The target was a bacterial DsrE family protein.

Target sequence: MKKLLLILLLISGVAFAGKEPKGGYAIVLQACNETNEGMARAVHALLYATELAEKGYAVVLIFDGAGTGWANELRKPENPLHKHYIKIKELGMVEEICDYCADSFDVKDNLPEQQKKLLVGDYEGHPSLVKWIEKGYQIIVL

Starting nanobody (VHH), numbered sequentially along the chain: EVQLVESGGGVVQPGGSLRLSCVASRITVSLESMAWYRQTPGNQRDWLATIYSDGDLSYADSVKGRFTVSRDNAKNTVYLQMNSLRPEDTALYYCRDLDLDYWGQGTLVTVSS

This is the structural model for those sequences.
Amino acid sequence: MKKLLLILLLISGVAFAGKEPKGGYAIVLQACNETNEGMARAVHALLYATELAEKGYAVVLIFDGAGTGWANELRKPENPLHKHYIKIKELGMVEEICDYCADSFDVKDNLPEQQKKLLVGDYEGHPSLVKWIEKGYQIIVL
Amino acid sequence: EVQLVESGGGVVQPGGSLRLSCVASRITVSLESMAWYRQTPGNQRDWLATIYSDGDLSYADSVKGRFTVSRDNAKNTVYLQMNSLRPEDTALYYCRDLDLDYWGQGTLVTVSS
Repeated sequence: MKKLLLILLLISGVAFAGKEPKGGYAIVLQACNETNEGMARAVHALLYATELAEKGYAVVLIFDGAGTGWANELRKPENPLHKHYIKIKELGMVEEICDYCADSFDVKDNLPEQQKKLLVGDYEGHPSLVKWIEKGYQIIVL
Repeated sequence: EVQLVESGGGVVQPGGSLRLSCVASRITVSLESMAWYRQTPGNQRDWLATIYSDGDLSYADSVKGRFTVSRDNAKNTVYLQMNSLRPEDTALYYCRDLDLDYWGQGTLVTVSS
């Protein structure tokens, strides 16, 4: 039982120093990766997520709709937001990628195997919004 | 299939130094963002330092000025030089490929009189 408890704590994906978060935010990035507006929304999604996590809030970053394209583009070292995304990884932030949308936008086949584990289709092939609301998370859509 | 193997841990007195090594296989460390973490019992893994693929470095405030991350591309190895060690640096130290999300098994560092 103690080993299972430790595994559950590690599996929960909580990157913070064992303390309960102050609250939760789900940051949904829907903006397309091929426009200036989409770039601006993506950088703000990453900055909001980082600031909230550093201040002790629980954060999930959700790549949804056309925003699923960022899951591929942010991994590329030449992308100007790459280091912003690496910061998300450093913090151990929970990430979700819409399974249905990643397929529809031809993102899924380009994801590395470890990143395919982030694909979520809880509600009709899409990430569940209600899941986060029931956990008391506030929702930010960009 | 990707393997990260840490080594160089051991027992050292306060104020001492150690260099940890992370040897990678089936990836090229110079193409990855590579990081060091540490974990004490009952706690989450804490990020310490990153070396980005372009060579830039980033450090957690708790180790800045005492720890240095570097790499040797010919040996496909990432290093963590730890100086001015303190008892609170006692932990299991992990190497991680941040881009592909692979972890090593860890190497133990004990700072004790």

All structures and binding outcomes here came from computational prediction, and none was measured in an experiment.

The first step, S33F, was predicted to diminish binding. Ser33, in the binder's CDR1, had rested against the target's Ile86, and phenylalanine kept that contact while also reaching His82 and Lys83. The ring may have been too bulky to sit comfortably against this helix, although the contacts alone did not explain the loss. The starting design remained the baseline, the best design so far and the one on which the next swaps were made.

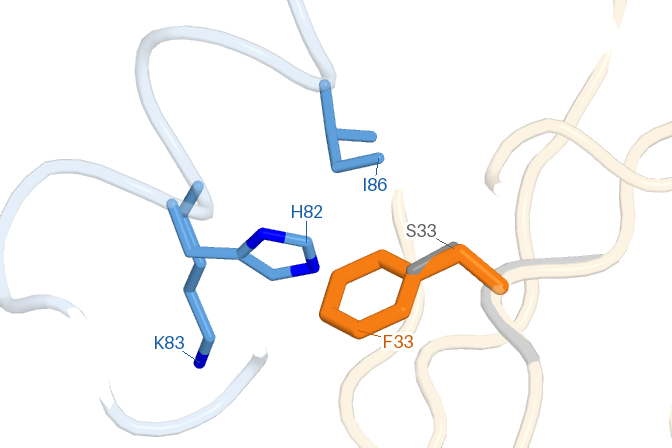
S33F beside target His82, Lys83 and Ile86, with the old side chain in gray, the new one in orange and target residues in blue. Dashes in these pictures mark polar contacts in a single prediction; only those that persist from model to model count as bonds in the text.

Next came S33Y/D54Q/D56W/Y102T, which sharply diminished predicted binding. In the baseline, Asp54 and Asp56 of CDR2 formed salt bridges with target Lys83, while binder Ser33 touched target Ile86 and binder Tyr102 lay against target Gln114. The variant could not be placed reliably on the target. Removing the negative charge around the lysine was a plausible cause, but its effect could not be separated from those of the other swaps.

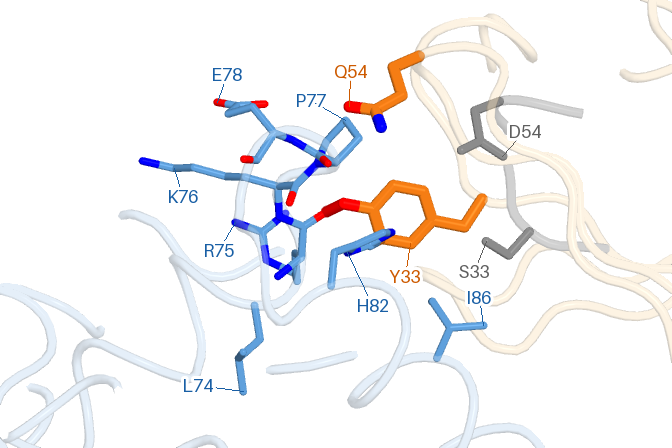
S33Y and D54Q, with target residues including Arg75, Pro77, His82 and Ile86.

T50H alone was predicted to diminish binding greatly. The hydroxyl of Thr50, in CDR2, had hydrogen-bonded to target Glu90, and with histidine there was no trustworthy bound arrangement. Histidine can also donate a hydrogen bond, so the trouble may have been geometry, since its ring cannot put a donor where the short threonine side chain does.

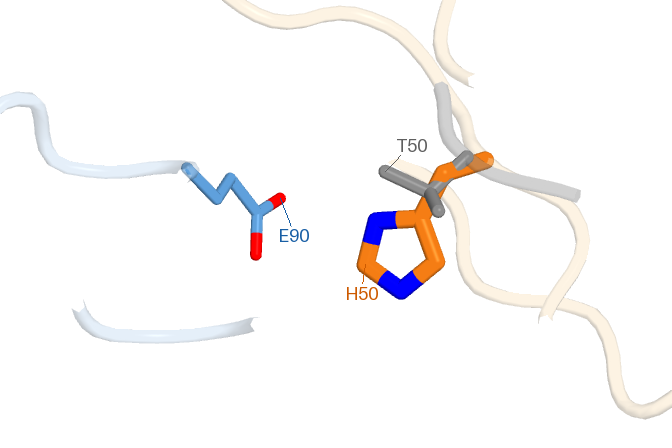
T50H and the target's Glu90.

Predicted binding also fell steeply with Y52T. Tyr52 of CDR2 had laid its ring against target Lys83 and Ile86 and hydrogen-bonded to Glu90, whereas threonine made no lasting contact. The binder shifted, its Ser58 picking up a hydrogen bond to target Glu90 and its Leu98 losing touch with that residue. Threonine still offered a hydroxyl, but apparently lacked the reach and broad surface of tyrosine.

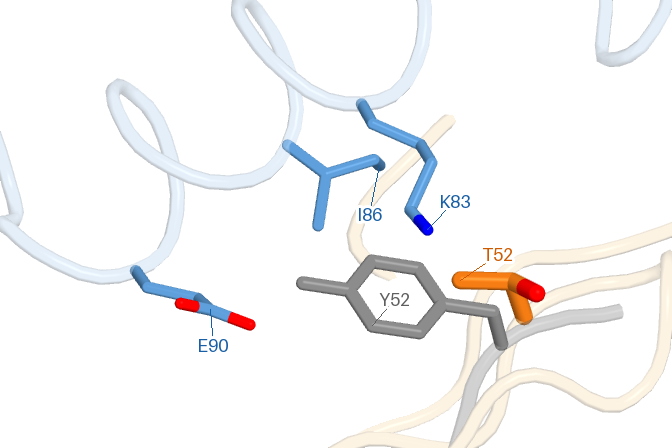
Y52T with target Lys83, Ile86 and Glu90.

L31E/E32D/D99E/Y102I was predicted to boost binding and became the baseline. In CDR3, Asp99 had only grazed target Arg75, His82 and Ile86. The longer Glu99 hydrogen-bonded to His82, leaned on Ile86 and made backbone hydrogen bonds with target Lys89 and Gln115. As the binder settled into a new position, its Leu98 also gained a backbone hydrogen bond with Lys89. Binder Ile102 touched target Gln114 as the tyrosine had, and CDR1 positions 31 and 32 had no stable contact before or after. The contacts pointed toward position 99, though this step did not isolate it.

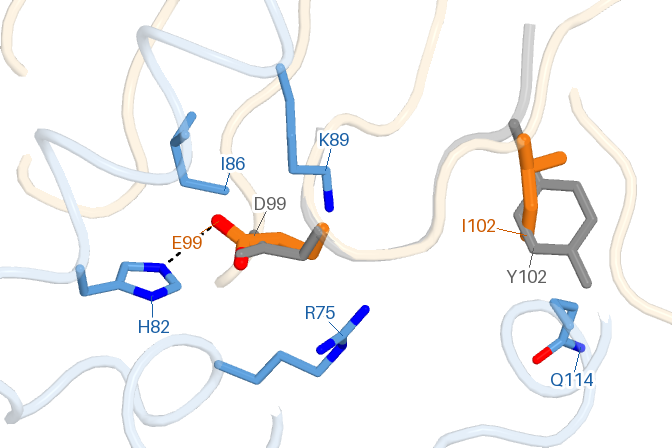
D99E and Y102I with target Arg75, His82, Ile86, Lys89 and Gln114.

On that baseline, S33G/Y52Q/D56N/R96L strongly diminished computed binding, and no dependable complex emerged. Binder Ser33 had only brushed target Ile86, but the other residues had clearer roles. The swaps removed the Tyr52 ring from beside target Lys83, Ile86 and Glu90, the Asp56 charge that paired with Lys83, and the Arg96 side chain of CDR3 that hydrogen-bonded to the backbone of target Lys89. Any of these losses could have contributed.

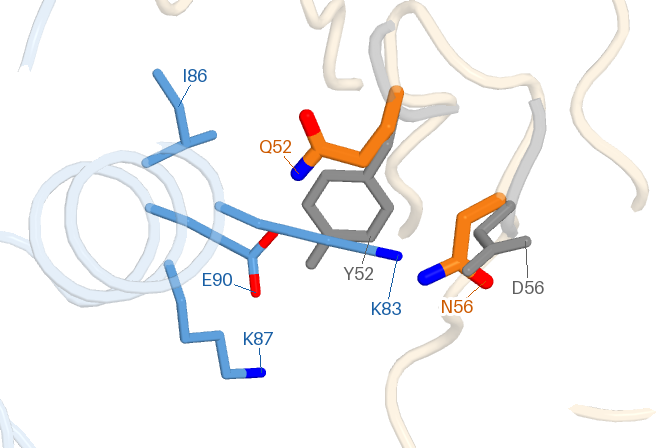
Y52Q and D56N, with the variant overlaid on the earlier design's pose, near target Lys83, Ile86, Lys87 and Glu90.

A boost in predicted binding followed T28D, and the swap was carried forward. Neither threonine nor aspartate at this CDR1 position held a steady contact with the target, so the contacts did not explain the gain. Longer-range attraction between the added negative charge and the lysine-rich site was one possibility.

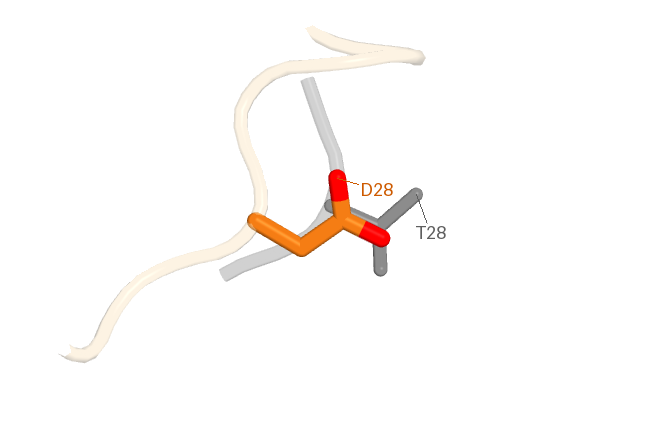
T28D, with no target residue near enough to be drawn.

D54N was predicted to diminish binding. Binder Asp54 had formed a salt bridge with target Lys83, and Asn54 kept no persistent contact. Because asparagine is nearly the same size and shape as aspartate but neutral, the result suggested that the charge itself mattered at this CDR2 position. The baseline kept Asp54.

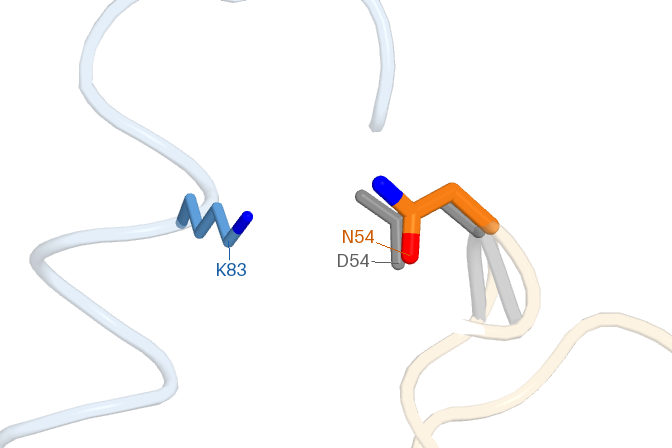
D54N beside the target's Lys83.

With D101A, modelled binding diminished substantially. Asp101 of CDR3 had made a salt bridge with target Lys89 and a hydrogen bond with Gln115, while sitting near the like-charged Glu95. Alanine kept none of these contacts, and the binder moved. Its Ser33 and Asp56 gained packing against target Ile86 and Lys83 respectively, but its Leu98 and Glu99 lost their backbone hydrogen bonds with Lys89, and Glu99 came off Ile86. The aspartate seemed to anchor the loop, a benefit that outweighed any repulsion from Glu95.

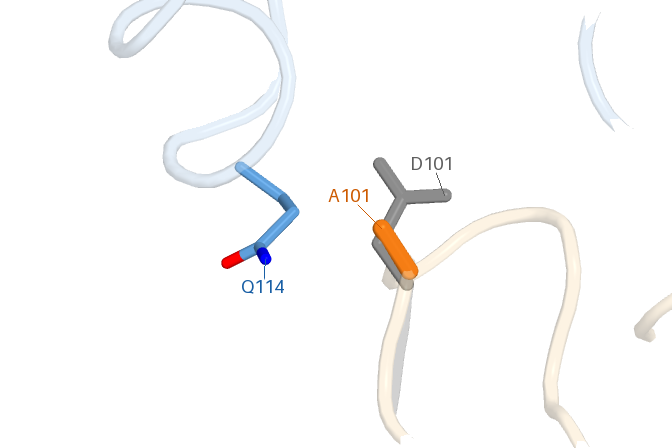
D101A near target Gln114, with the old binder overlaid on the new pose.

The step S33D/D56E/R96N/L100I was predicted to diminish binding severely, and it left the binder's placement uncertain. Binder Asp56 had paired with target Lys83, and binder Leu100 had nestled against target Pro112 and Gln114. Their replacements kept the chemistry but changed the length or branching. Asn96 was much shorter than the arginine that had reached the backbone of target Lys89, and Asp33 put a charge where serine had skimmed the target's nonpolar Ile86. No one swap could be blamed.

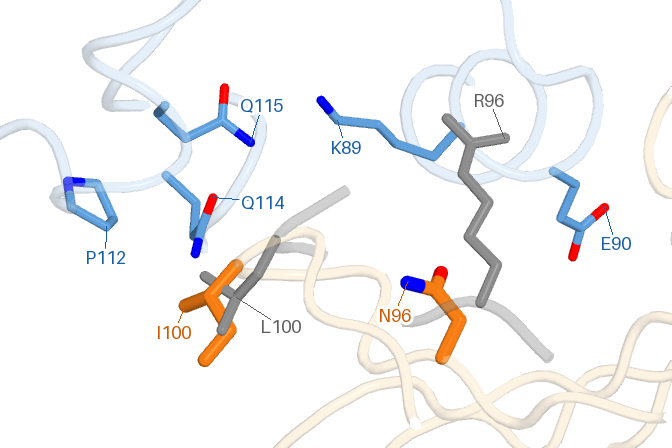
L100I and R96N with target Lys89, Glu90, Pro112, Gln114 and Gln115.

E99L boosted predicted binding and was taken into the baseline. Binder Glu99 had touched target Ile86 and hydrogen-bonded to His82, with backbone bonds to Lys89 and Gln115. Leucine instead packed against target His82, Tyr85 and Ile86 and made a backbone hydrogen bond with Arg75. Those rings and the isoleucine offer a largely nonpolar surface, which probably suited leucine better than a carboxylate.

Other contacts changed with it. Binder Ser33 closed on target Ile86, binder Leu100 gained a backbone hydrogen bond with target Gln115, and binder Asp101 formed a salt bridge with target Lys117. In exchange, binder Tyr52 gave up its hydrogen bond to target Glu90, and binder Leu98 lost its Ile86 contact and its backbone bond with Lys89.

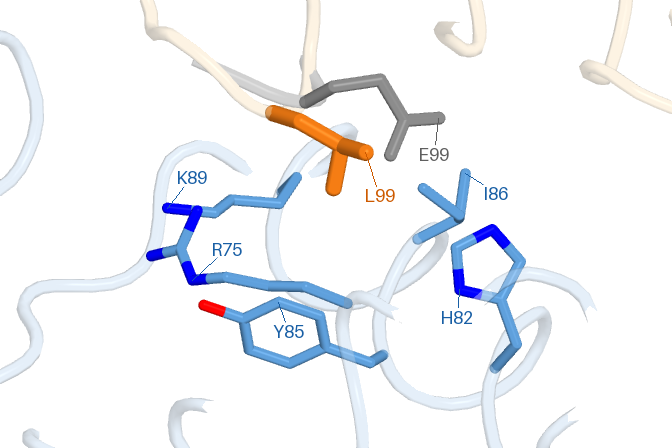
E99L among target Arg75, His82, Tyr85, Ile86 and Lys89.

S58R was predicted to diminish binding by a wide margin. Ser58 of CDR2 had no regular partner, while arginine formed a salt bridge with target Glu90 and pressed against the like-charged Lys87. Binder Tyr52 and Leu98 recovered the contacts lost in the previous step, but Leu99 lost its hold on target Arg75, His82 and Tyr85. Repulsion from Lys87 and the unseating of Leu99 probably cost more than the new salt bridge returned.

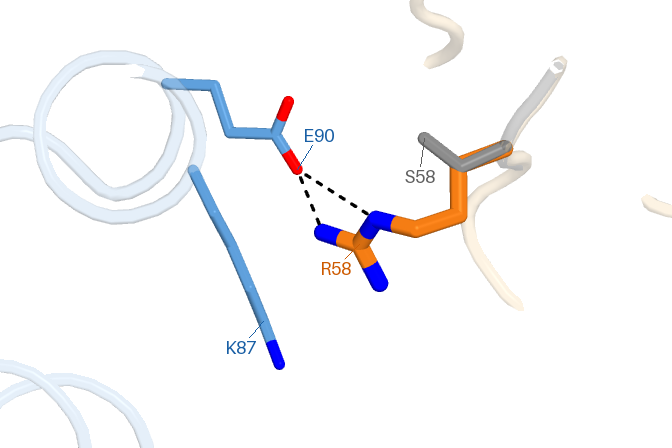
S58R with target Lys87 and Glu90, the old binder superimposed on the new pose.

Expected binding was greatly diminished by L98R/L99K/L100K/D101T, for which no convincing complex was found. These CDR3 leucines had covered the target from His82, Tyr85 and Ile86 through Lys89 and Glu90 to Pro112 and Gln114, and binder Asp101 had paired with target Lys117. The swaps turned a hydrophobic, acidic stretch into a positive one, probably a poor match for a surface already bearing Arg75, Lys89 and Lys117.

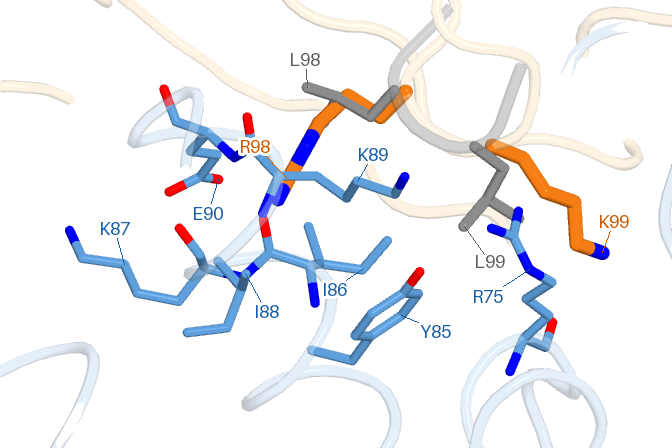
L99K and L98R, with the variant placed on the earlier design's pose, near target residues including Arg75, Tyr85, Ile86, Lys89 and Glu90.

T50P/D56G/L98F/I102M was likewise predicted to diminish binding heavily. In CDR2, proline removed the hydroxyl that had bonded to target Glu90, and glycine removed a carboxylate that had paired with Lys83. In CDR3, the swaps reshaped Leu98, which had rested on target Lys89 and Glu90, and Ile102, which had rested on target Gln114. The variant's position was too uncertain to show what the new side chains did.

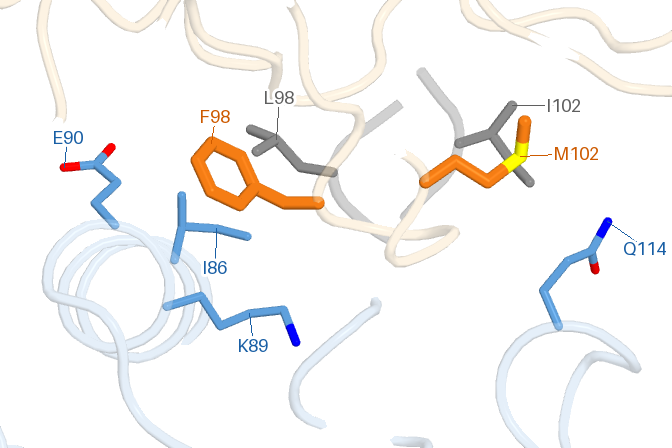
L98F and I102M with target Ile86, Lys89, Glu90 and Gln114.

The combination T50R/D56I/L98N/D101G sharply diminished modelled binding and gave no settled orientation. Binder Asp56 and Asp101 had been salt-bridged to target Lys83 and Lys117 respectively, and both charges were now gone. So were the binder's Thr50 hydroxyl at target Glu90 and its nonpolar Leu98 at target Lys89 and Glu90. Arginine could in principle pair with that glutamate, but it did not rescue this set.

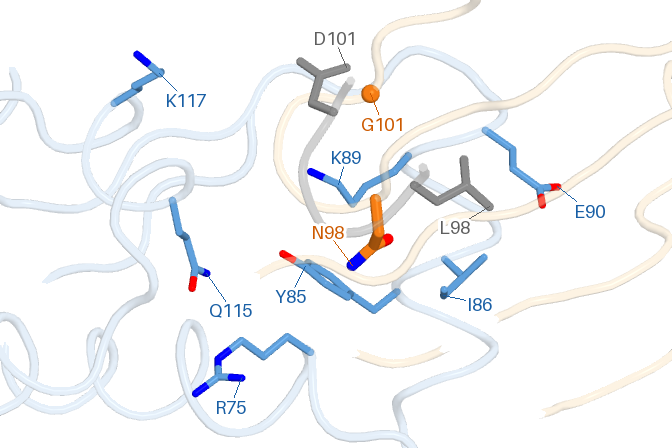
L98N and D101G with target residues including Ile86, Lys89, Glu90, Gln115 and Lys117.

T50F/Y52F/S53N/D54N, all within CDR2, was predicted to diminish binding drastically. The binder could no longer be positioned with confidence. Its Ser53 had only skirted target Pro77 and His82, and Phe52 retained the ring with which tyrosine had met target Lys83 and Ile86. The likelier causes were D54N, already unfavorable alone, and a bulky ring replacing the Thr50 hydroxyl at target Glu90, which recalled T50H.

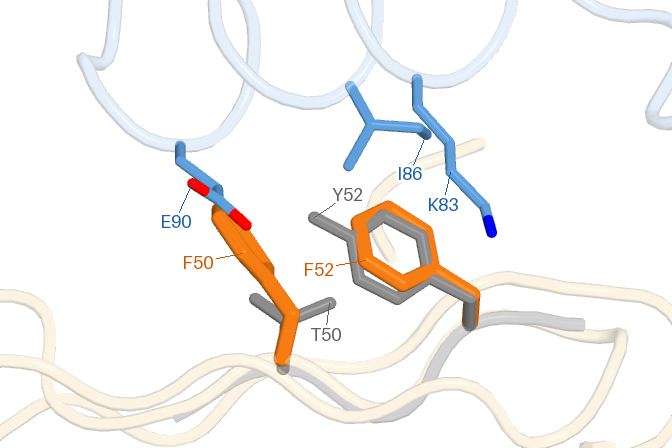
Y52F and T50F, with the variant aligned to the earlier design's pose, beside target Lys83, Ile86 and Glu90.

A large drop in predicted binding came with D32E/S53T/L99E/I102Y. Binder position 32 still had no steady partner, Thr53 touched target Pro77, and Tyr102 kept the contact with target Gln114. Binder Glu99 hydrogen-bonded to target His82 and lay against it and Ile86, but lacked leucine's contacts with Tyr85 and Arg75. Binder Tyr52 regained its bond to target Glu90, and Leu98 its packing on Ile86. However, binder Leu100 let go of target Gln114 and Gln115, and binder Asp101 lost target Lys117. Much of this reversed the E99L step, making position 99 the likeliest cause, though not the only possible one.

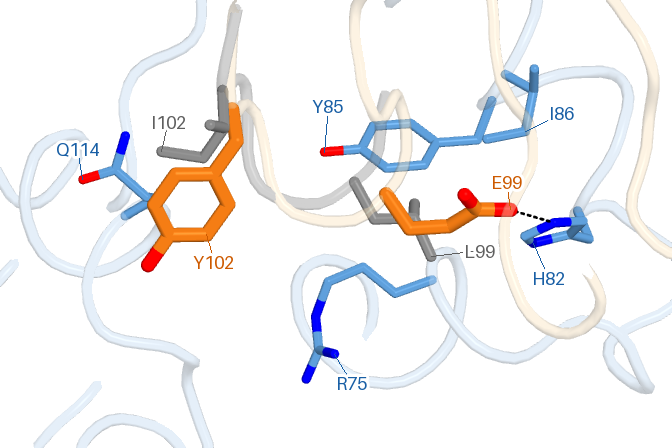
L99E and I102Y with target Arg75, His82, Tyr85, Ile86 and Gln114.

D54P was predicted to diminish binding strongly. Proline lost the aspartate's salt bridge with target Lys83 and found no stable contact in its place. Binder Tyr52 regained its hydrogen bond to target Glu90, while binder Leu99 slipped off target Tyr85. As with asparagine, the missing charge was a likely cause, and proline may also have strained the CDR2 backbone.

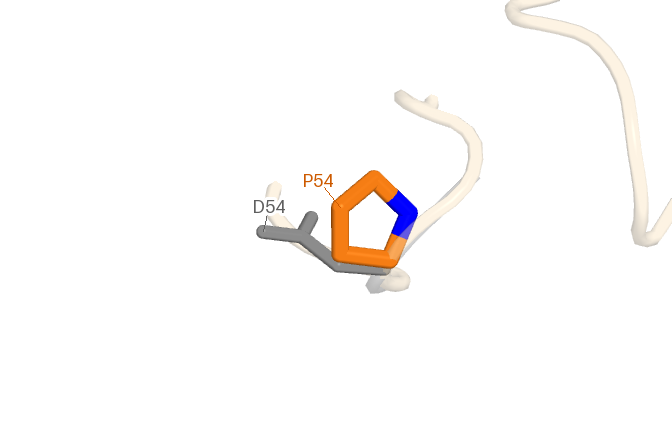
D54P, with the old binder overlaid on the new pose and no target residue close enough to be drawn.

The best design overall carried T28D/L31E/E32D/D99L/Y102I. Together these swaps were predicted to boost binding greatly over the start, and the interface was modelled with confidence.

Final sequence: EVQLVESGGGVVQPGGSLRLSCVASRIDVSEDSMAWYRQTPGNQRDWLATIYSDGDLSYADSVKGRFTVSRDNAKNTVYLQMNSLRPEDTALYYCRDLLLDIWGQGTLVTVSS

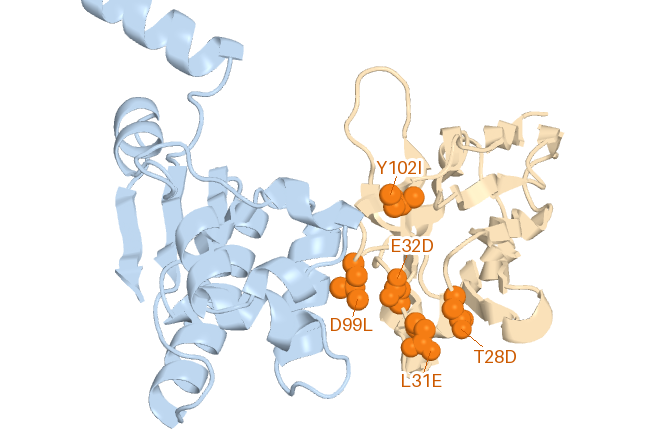
The whole final complex, with the target in pale blue, the binder in pale orange and side chains that differ from the start as orange spheres.

The predictions favored a binder that laid nonpolar side chains along the target's helix from His82 to Glu90 and met nearby lysines with acids. In CDR3, that meant leucine rather than an acid at position 99, facing target His82, Tyr85 and Ile86, and aspartate at 101, within reach of target Lys117 or Lys89. Binder Leu98, Leu100 and Ile102 extended the packing across target Lys89, Glu90, Pro112 and Gln114, and binder Arg96 held the Lys89 backbone, though none of these was tested alone.

In CDR2, the predictions favored Asp54 at target Lys83, accompanied by Asp56, which was only ever changed alongside other residues. They also favored the compact hydroxyl-bearing Thr50 at target Glu90, the aromatic Tyr52 over target Lys83 and Ile86, and in CDR1 a small Ser33 beside Ile86. The binder's framework residues Tyr37 and Trp47 also met Glu90 and were never varied. Aspartate at binder position 28 helped without a direct contact.

The changes to avoid, by these predictions, were rings at binder positions 33 and 50, a short side chain at 52, loss of the acid at 54 or 101, and added positive charge near the target's lysines, whether at 58 or along CDR3. New contacts did not pay off in variants that also loosened the grip of CDR3.